The binder covered a largely helical surface of its target, a carboxymuconolactone decarboxylase family protein from Sphingomonadales. Aromatic, aliphatic and charged side chains lined this patch, and loops from near both ends of the target chain completed it.

Target sequence: MTKSRLNYVEAAPDAMKPMFALEESLSSLSIDAAMRELLKIRASQINGCAYCLNMHLPAARKAGVPQSKLDVLAGWRESPAFGARERAALTWCEALTRVEMTGADDHSFETLAAAFSAQEQVEITLIITTINAWNRIAVGFRSQHPVEAQDAA

Starting sequence of the 88-residue minibinder: GKSAFEKFIENLKGISEKAKELISKLLKDLEEKQPDFARDVLKKYGDEVIESEEVVRLLKEYSVEYGSVEAYHLASVIWEARQKRKER

Co-folded model of the target and the binder:
């Protein structure tokens, strides 16, 4: 059974305060909650972060994203459920999440820039980099998501 | 007398004193920032002993409702502590 390696908030509470403050600041961005949650979920799928998926899938539903749309998010390129702005943001999300492989290539950036203002480009990038940081903290310390009674093995 | 939040914290079992401090801070922030939600929570739970299981659910609901990753973190820690007790 997987167990957490460390309770990082207990071990280094002062170090974690800026991470929590950064996360809180994302709610005031011009990029809406539905878009923010799609980006967070997609990055978390790529990075294999069950902890972050358990947190953000309910948050996306609260933000108005239907479950059926979330069910196909990992295959978004093959799905007609995602509009032009969502596809541009998801393209950039994948490029930055896999940055070692992609180098944040020109085509991905041009796709983002064609669909979003300069301010929105920065906000989208901040959402992506922040969730990637959380993914690494949670995966690295093997943070455990709560398991619903009906889902318990 | 003791507030409903103080009674809630005192009745948590199997939770470290450091985690109780973090939960107390979250509940005070809830009372200050979201008083209508806080009032509804206290009405539902304030006069009853709340088991750790309900605390996990409450913290997850708060996390979703208000975008609080701190609340989600506490839900995770408390849930894991409960699993360790079940393994005894």
């Amino acid at each position: 059974m997987t167990k957490s390696r460390l309770n990082y908030v207990e071990a280094a509470p002062d170090a974690m305060k800026p991470m929590f403050a950064l996360e809180e600041s994302l709610s005031s961005l011009s990029i809406d909650a539905a878009m923010r949650e799609l980006l967070k979920i997609r990055a978390s799928q790529i990075n294999g972060c069950a902890y972050c998926l358990n947190m953000h899938l309910p948050a996306a539903r609260k933000a108005g994203v239907p479950q059926s749309k979330l069910d196909v998010l990992a295959g978004w390129r093959e799905s007609p459920a995602f509009g032009a702005r969502e596809r541009a943001a998801l393209t950039w999300c994948e490029a930055l999440t896999r940055v070692e492989m992609t180098g944040a290539d020109d085509h991905s950036f041009e796709t983002l820039a064609a669909a979003f203002s300069a301010q929105e480009q920065v906000e989208i990038t901040l959402i992506i980099t922040t969730i990637n940081a959380w993914n690494r903290i949670a995966v690295g310390f093997r943070s455990q998501h709560p398991v619903e009674a009906q889902d318990a093995a | 007398g003791k507030s409903a939040f103080e009674k809630f914290i005192e009745n948590l079992k199997g939770i470290s004193e450091k985690a109780k401090e973090l939960i107390s801070k979250l509940l005070k922030d809830l009372e200050e920032k979201q008083p209508d939600f806080a009032r509804d929570v206290l009405k539902k739970y304030g006069d009853e002993v709340i088991e750790s299981e309900e605390v996990v659910r409450l913290l997850k609901e708060y996390s979703v409702e208000y975008g609080s990753v701190e609340a989600y973190h506490l839900a995770s820690v408390i849930w894991e502590a409960r699993q360790k007790r079940k393994e005894r």

All structures and binding outcomes described here came from computation, and none was measured. At the start, binder helix 5 supplied most of the contacts, with others from helices 2 and 4. Each round introduced one mutation into the template, meaning the best binder design so far, and only a predicted improvement was carried forward.

Round 1 tested W79Y in helix 5, where the tryptophan lay against target loop residues P146 and V147. The consequence was a large drop in predicted binding, and the template was kept. The variant could not be placed on the target with confidence, so its contacts were unknown. Tyrosine is also aromatic, but its single ring probably covered the nonpolar loop less well than the broad indole.

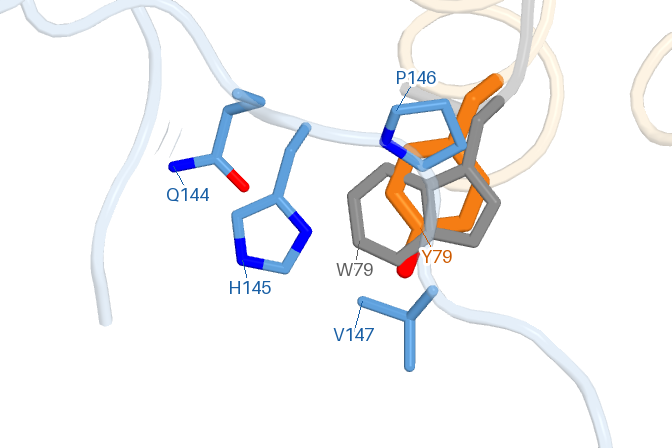
W79Y, with the old side chain in gray, the new one in orange and target residues Q144, H145, P146 and V147 in blue. Only one of the repeated predictions is pictured each time, with dashes for its possible hydrogen bonds; only those that persist from model to model count as bonds in the text.

Round 2 introduced S76D. This helix 5 serine touched target Y51 and hydrogen-bonded to the backbone of target Q144. Applied to the template, the mutation was predicted to disfavor binding strongly and was discarded. No reliable bound arrangement emerged. A likely reason was that aspartate brought extra bulk and a charge, costly to strip of water, into a close-fitting site.

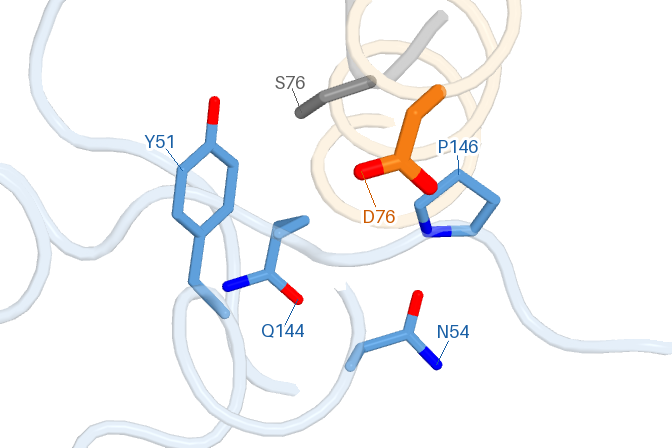
S76D laid onto the template's pose, beside target Y51, N54, Q144 and P146.

In round 3, E87D shortened a side chain at the end of helix 5 that had no lasting contact with the target. The prediction was of a probably neutral change, so the template stood. Aspartate made no steady contact either, and it preserved the negative charge, which may explain why little changed.

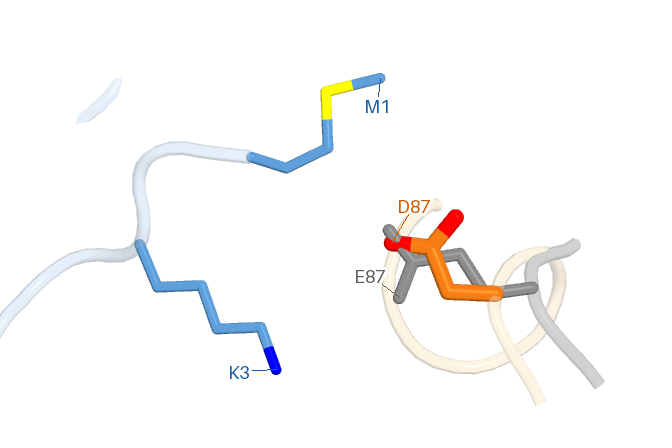
E87D, with target M1 and K3.

Round 4 examined H73L in helix 5, where histidine hydrogen-bonded to target N7 and rested against target Y8 and V9. The variant was expected to bind worse and was set aside. Leucine retained only the contact with V9. The site apparently suited a flat ring able to pack and hydrogen-bond at once, which an aliphatic side chain cannot do.

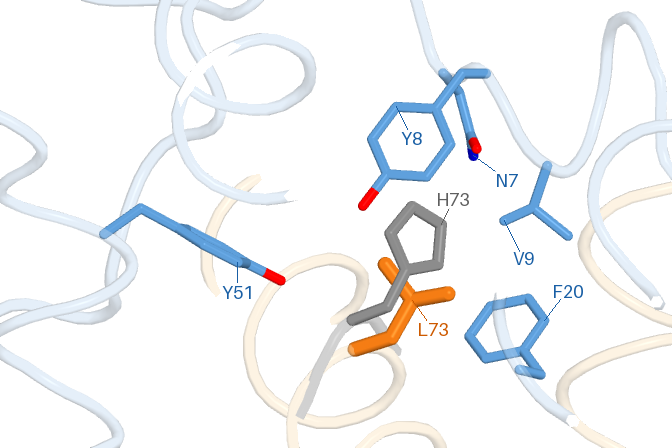
H73L among target N7, Y8, V9, F20 and Y51.

Round 5 returned to the end of helix 5 with E87R, replacing the glutamate that lacked a steady target partner. Modelled binding worsened greatly, and glutamate stayed. The variant had no dependable placement, so contacts could not explain the loss. Since aspartate had been tolerated, the charge reversal was a possible cause, perhaps through repulsion from target K3.

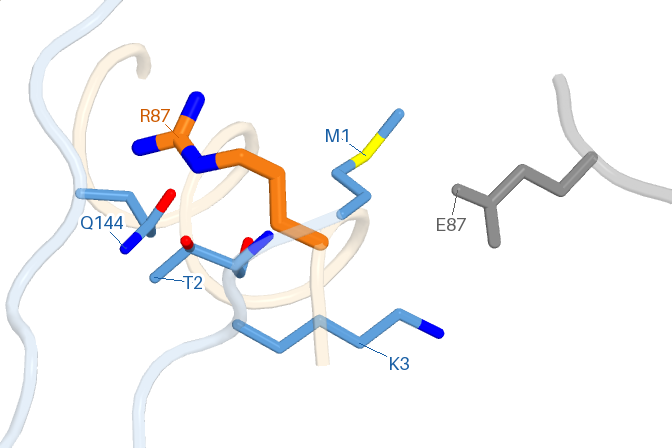
E87R laid onto the template's pose, with target M1, T2, K3 and Q144.

The mutation in round 6 was Y72I. This helix 5 tyrosine nestled among target Y51, N54, M55 and P146, and hydrogen-bonded to N54 and the backbone of Y51. In the template, the change disfavored predicted binding and was not retained. Isoleucine reached only M55, and binder V64 lost touch with target K62. A short, branched side chain with no hydroxyl was probably unable to bridge the target's helix and loop.

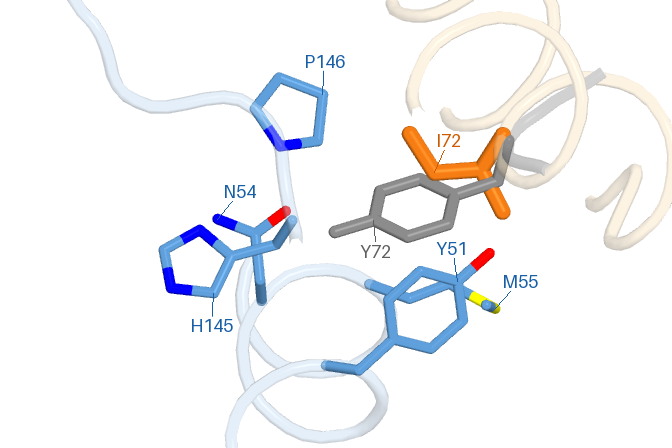
Y72I, with target Y51, N54, M55, H145 and P146.

Round 7 moved to helix 2 with A19I, at an alanine that made no persistent target contact. The computed result was probably a better binder, and it became the template. Isoleucine lay against target E10. Although glutamate ends in a charge, its methylene groups offer nonpolar surface, and the longer side chain may have reached it where alanine could not.

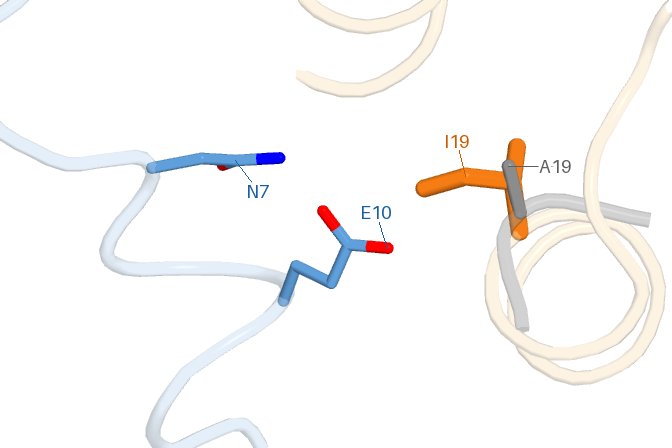
A19I beside target N7 and E10.

Round 8 tried A75L in helix 5, where alanine only grazed target P146. The variant was predicted to bind far worse, and alanine was kept. No trustworthy model of the complex resulted. Binder Y72 and W79 already met the same proline, so leucine may have crowded a space with room for little more than a methyl group.

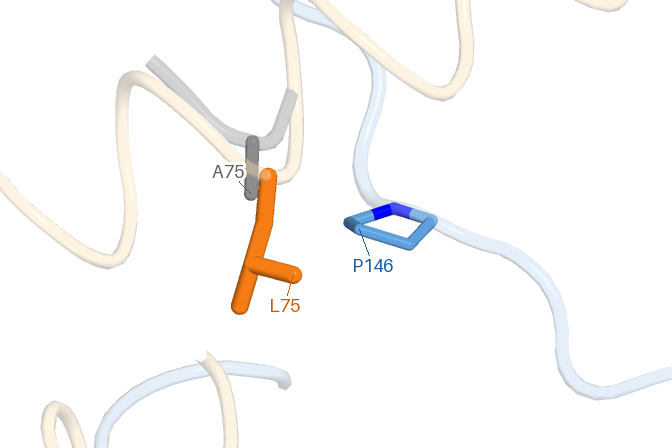
A75L beside target P146.

In round 9, I19V trimmed the helix 2 isoleucine that touched target E10. Predicted binding improved, and this variant became the template. Valine contacted both V9 and E10 of the target. Binder S16 gained a backbone hydrogen bond to E10, while binder K18 left E10 for target P13 and D14, and binder Y72 lost its contact with target P146. Valine seemingly offered more reach than alanine while letting this region settle better than isoleucine did.

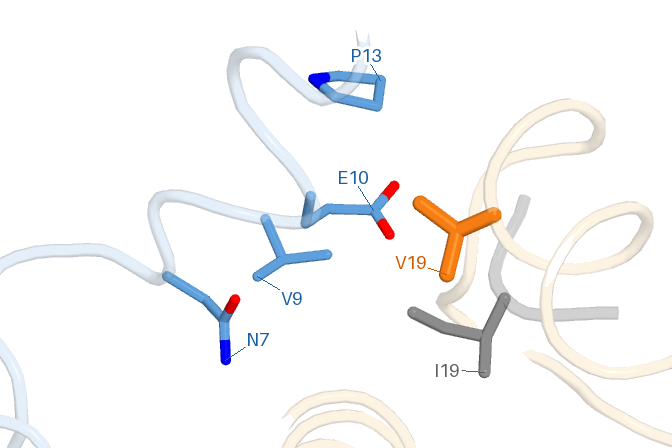
I19V, with target N7, V9, E10 and P13.

Round 10 made the conservative exchange R39K in helix 3, where arginine had no regular contact with the target. Applied to the template, it favored modelled binding and was carried forward along with V19. Lysine had no steady target partner either, although binder Y72 regained its contact with target P146. An indirect adjustment of the helices was possible, but the contacts at position 39 offered no explanation.

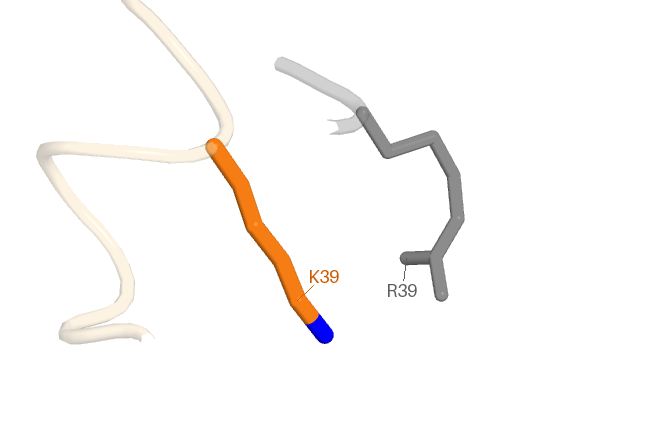
R39K, with the earlier binder laid onto the new pose and no target residue near enough to draw.

Round 11 tested E70L, at a helix 5 glutamate that leaned on target F20. The prediction pointed to a probably worse binder, leaving the template unchanged. Leucine still touched F20. Elsewhere, binder K33 gained a salt bridge to target E24, but binder S16 lost its backbone hydrogen bond to target E10, and binder K18 lost a salt bridge to target D14. Any benefit of a greasier neighbor for F20 was apparently outweighed by such shifts.

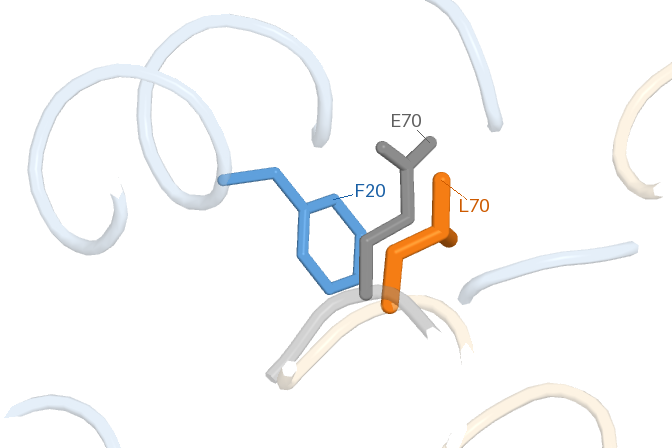
E70L beside target F20.

Round 12 introduced V77F in helix 5, where valine sat against target V9. For this variant, the interface was computed to bind far worse, and valine remained. Phenylalanine contacted target N7 instead. Binder E80 traded its hydrogen bond to N7 for one to the backbone of target S4, while binder K18 lost its salt bridge and binder Y72 its contact with target P146. The ring was probably too large for the space and displaced its neighbors.

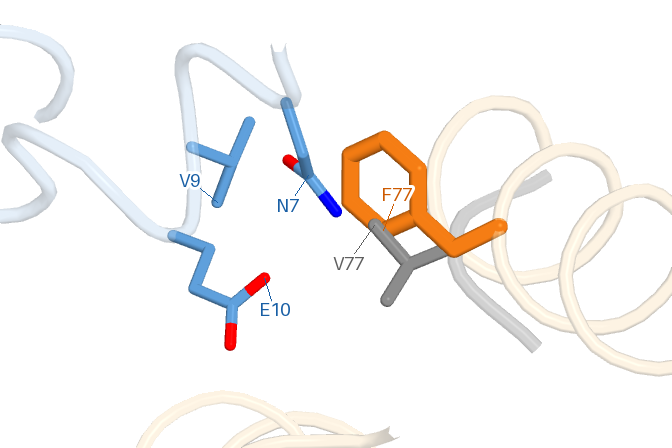
V77F, with target N7, V9 and E10.

In round 13, V64G removed a helix 4 side chain that packed against target P58 and K62. Expected binding fell steeply, and the mutation was dropped. Glycine merely brushed K62, binder D29 came near the like charge of target E24, and binder S16, K18 and Y72 each lost an interaction, although binder K33 paired with E24. Lost packing, together with the poor helix-forming tendency of glycine, probably let the binder shift.

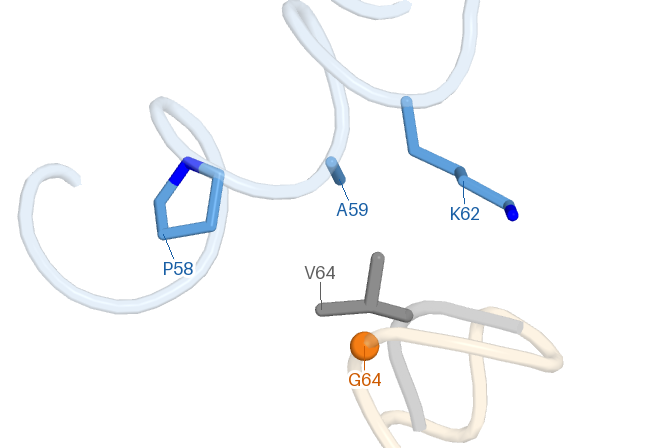
V64G, with target P58, A59 and K62.

Round 14 examined E70K, reversing the charge of the helix 5 glutamate that touched target F20. The mutation was predicted to disfavor binding, so the template stood. Lysine also reached F20, but binder S16 lost its hydrogen bonds to target E10, and binder K18 moved from target P13 back to E10. As both leucine and lysine kept the local contact yet fared worse, the negative charge may have helped position the binder, though no direct contact showed how.

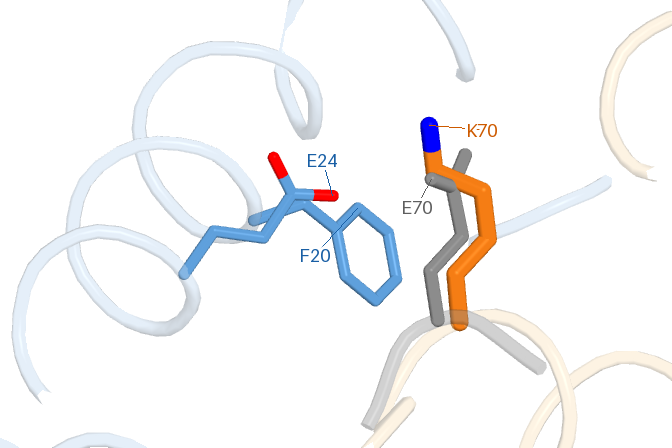
E70K, with target F20 and E24.

Round 15 tried K84R, at a lysine late in helix 5 with no sustained target contact. By prediction this was probably a neutral change, and it was not adopted. Arginine likewise found no steady partner, and exchanging one positive side chain for another away from the interface presumably altered little.

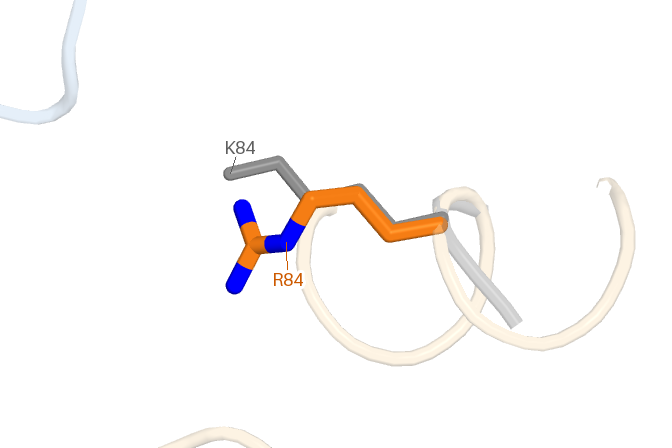
K84R, with no target residue close enough to draw.

The best design overall was the template from round 10, which differed from the start by A19V, reached through isoleucine, and R39K. It was predicted to bind far better than the starting design, with a confidently modelled interface.

Final sequence: GKSAFEKFIENLKGISEKVKELISKLLKDLEEKQPDFAKDVLKKYGDEVIESEEVVRLLKEYSVEYGSVEAYHLASVIWEARQKRKER

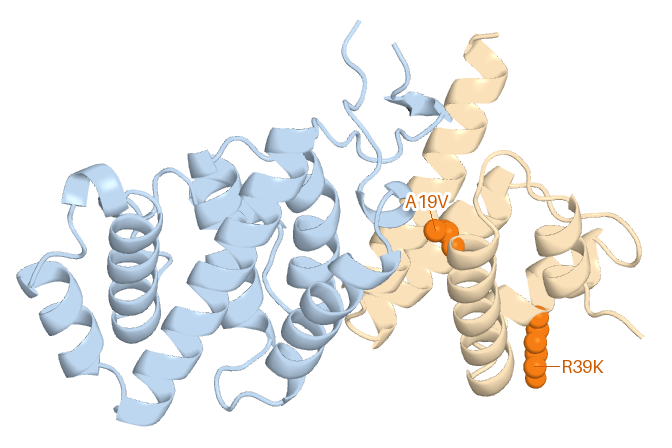
The whole final complex, with the target in pale blue, the binder in pale orange and the side chains that differ from the start as orange spheres.

Taken together, the predictions favored an interface carried by rings on binder helix 5. Y72 spanned target Y51, N54, M55 and P146, H73 combined packing with a hydrogen bond to target Y8 in the final model, and W79 covered target P146 and V147. Between these rings, the binder did best with the compact, uncharged A75, S76 and V77. Binder V69, against target F20, E23, M55 and W134, and the polar contacts of binder K60, E65 and E80 also belonged to the interface, but were never tested by mutation.

Around this core, the predictions favored valine at binder position 19 against target V9 and E10, valine at 64 against target P58 and K62, and glutamate at 70. For less clear reasons, they preferred lysine at 39 and an acidic residue at 87. They argued against shrinking the rings, adding bulk or charge between them, removing the side chain at 64, and placing a positive charge at 70 or 87.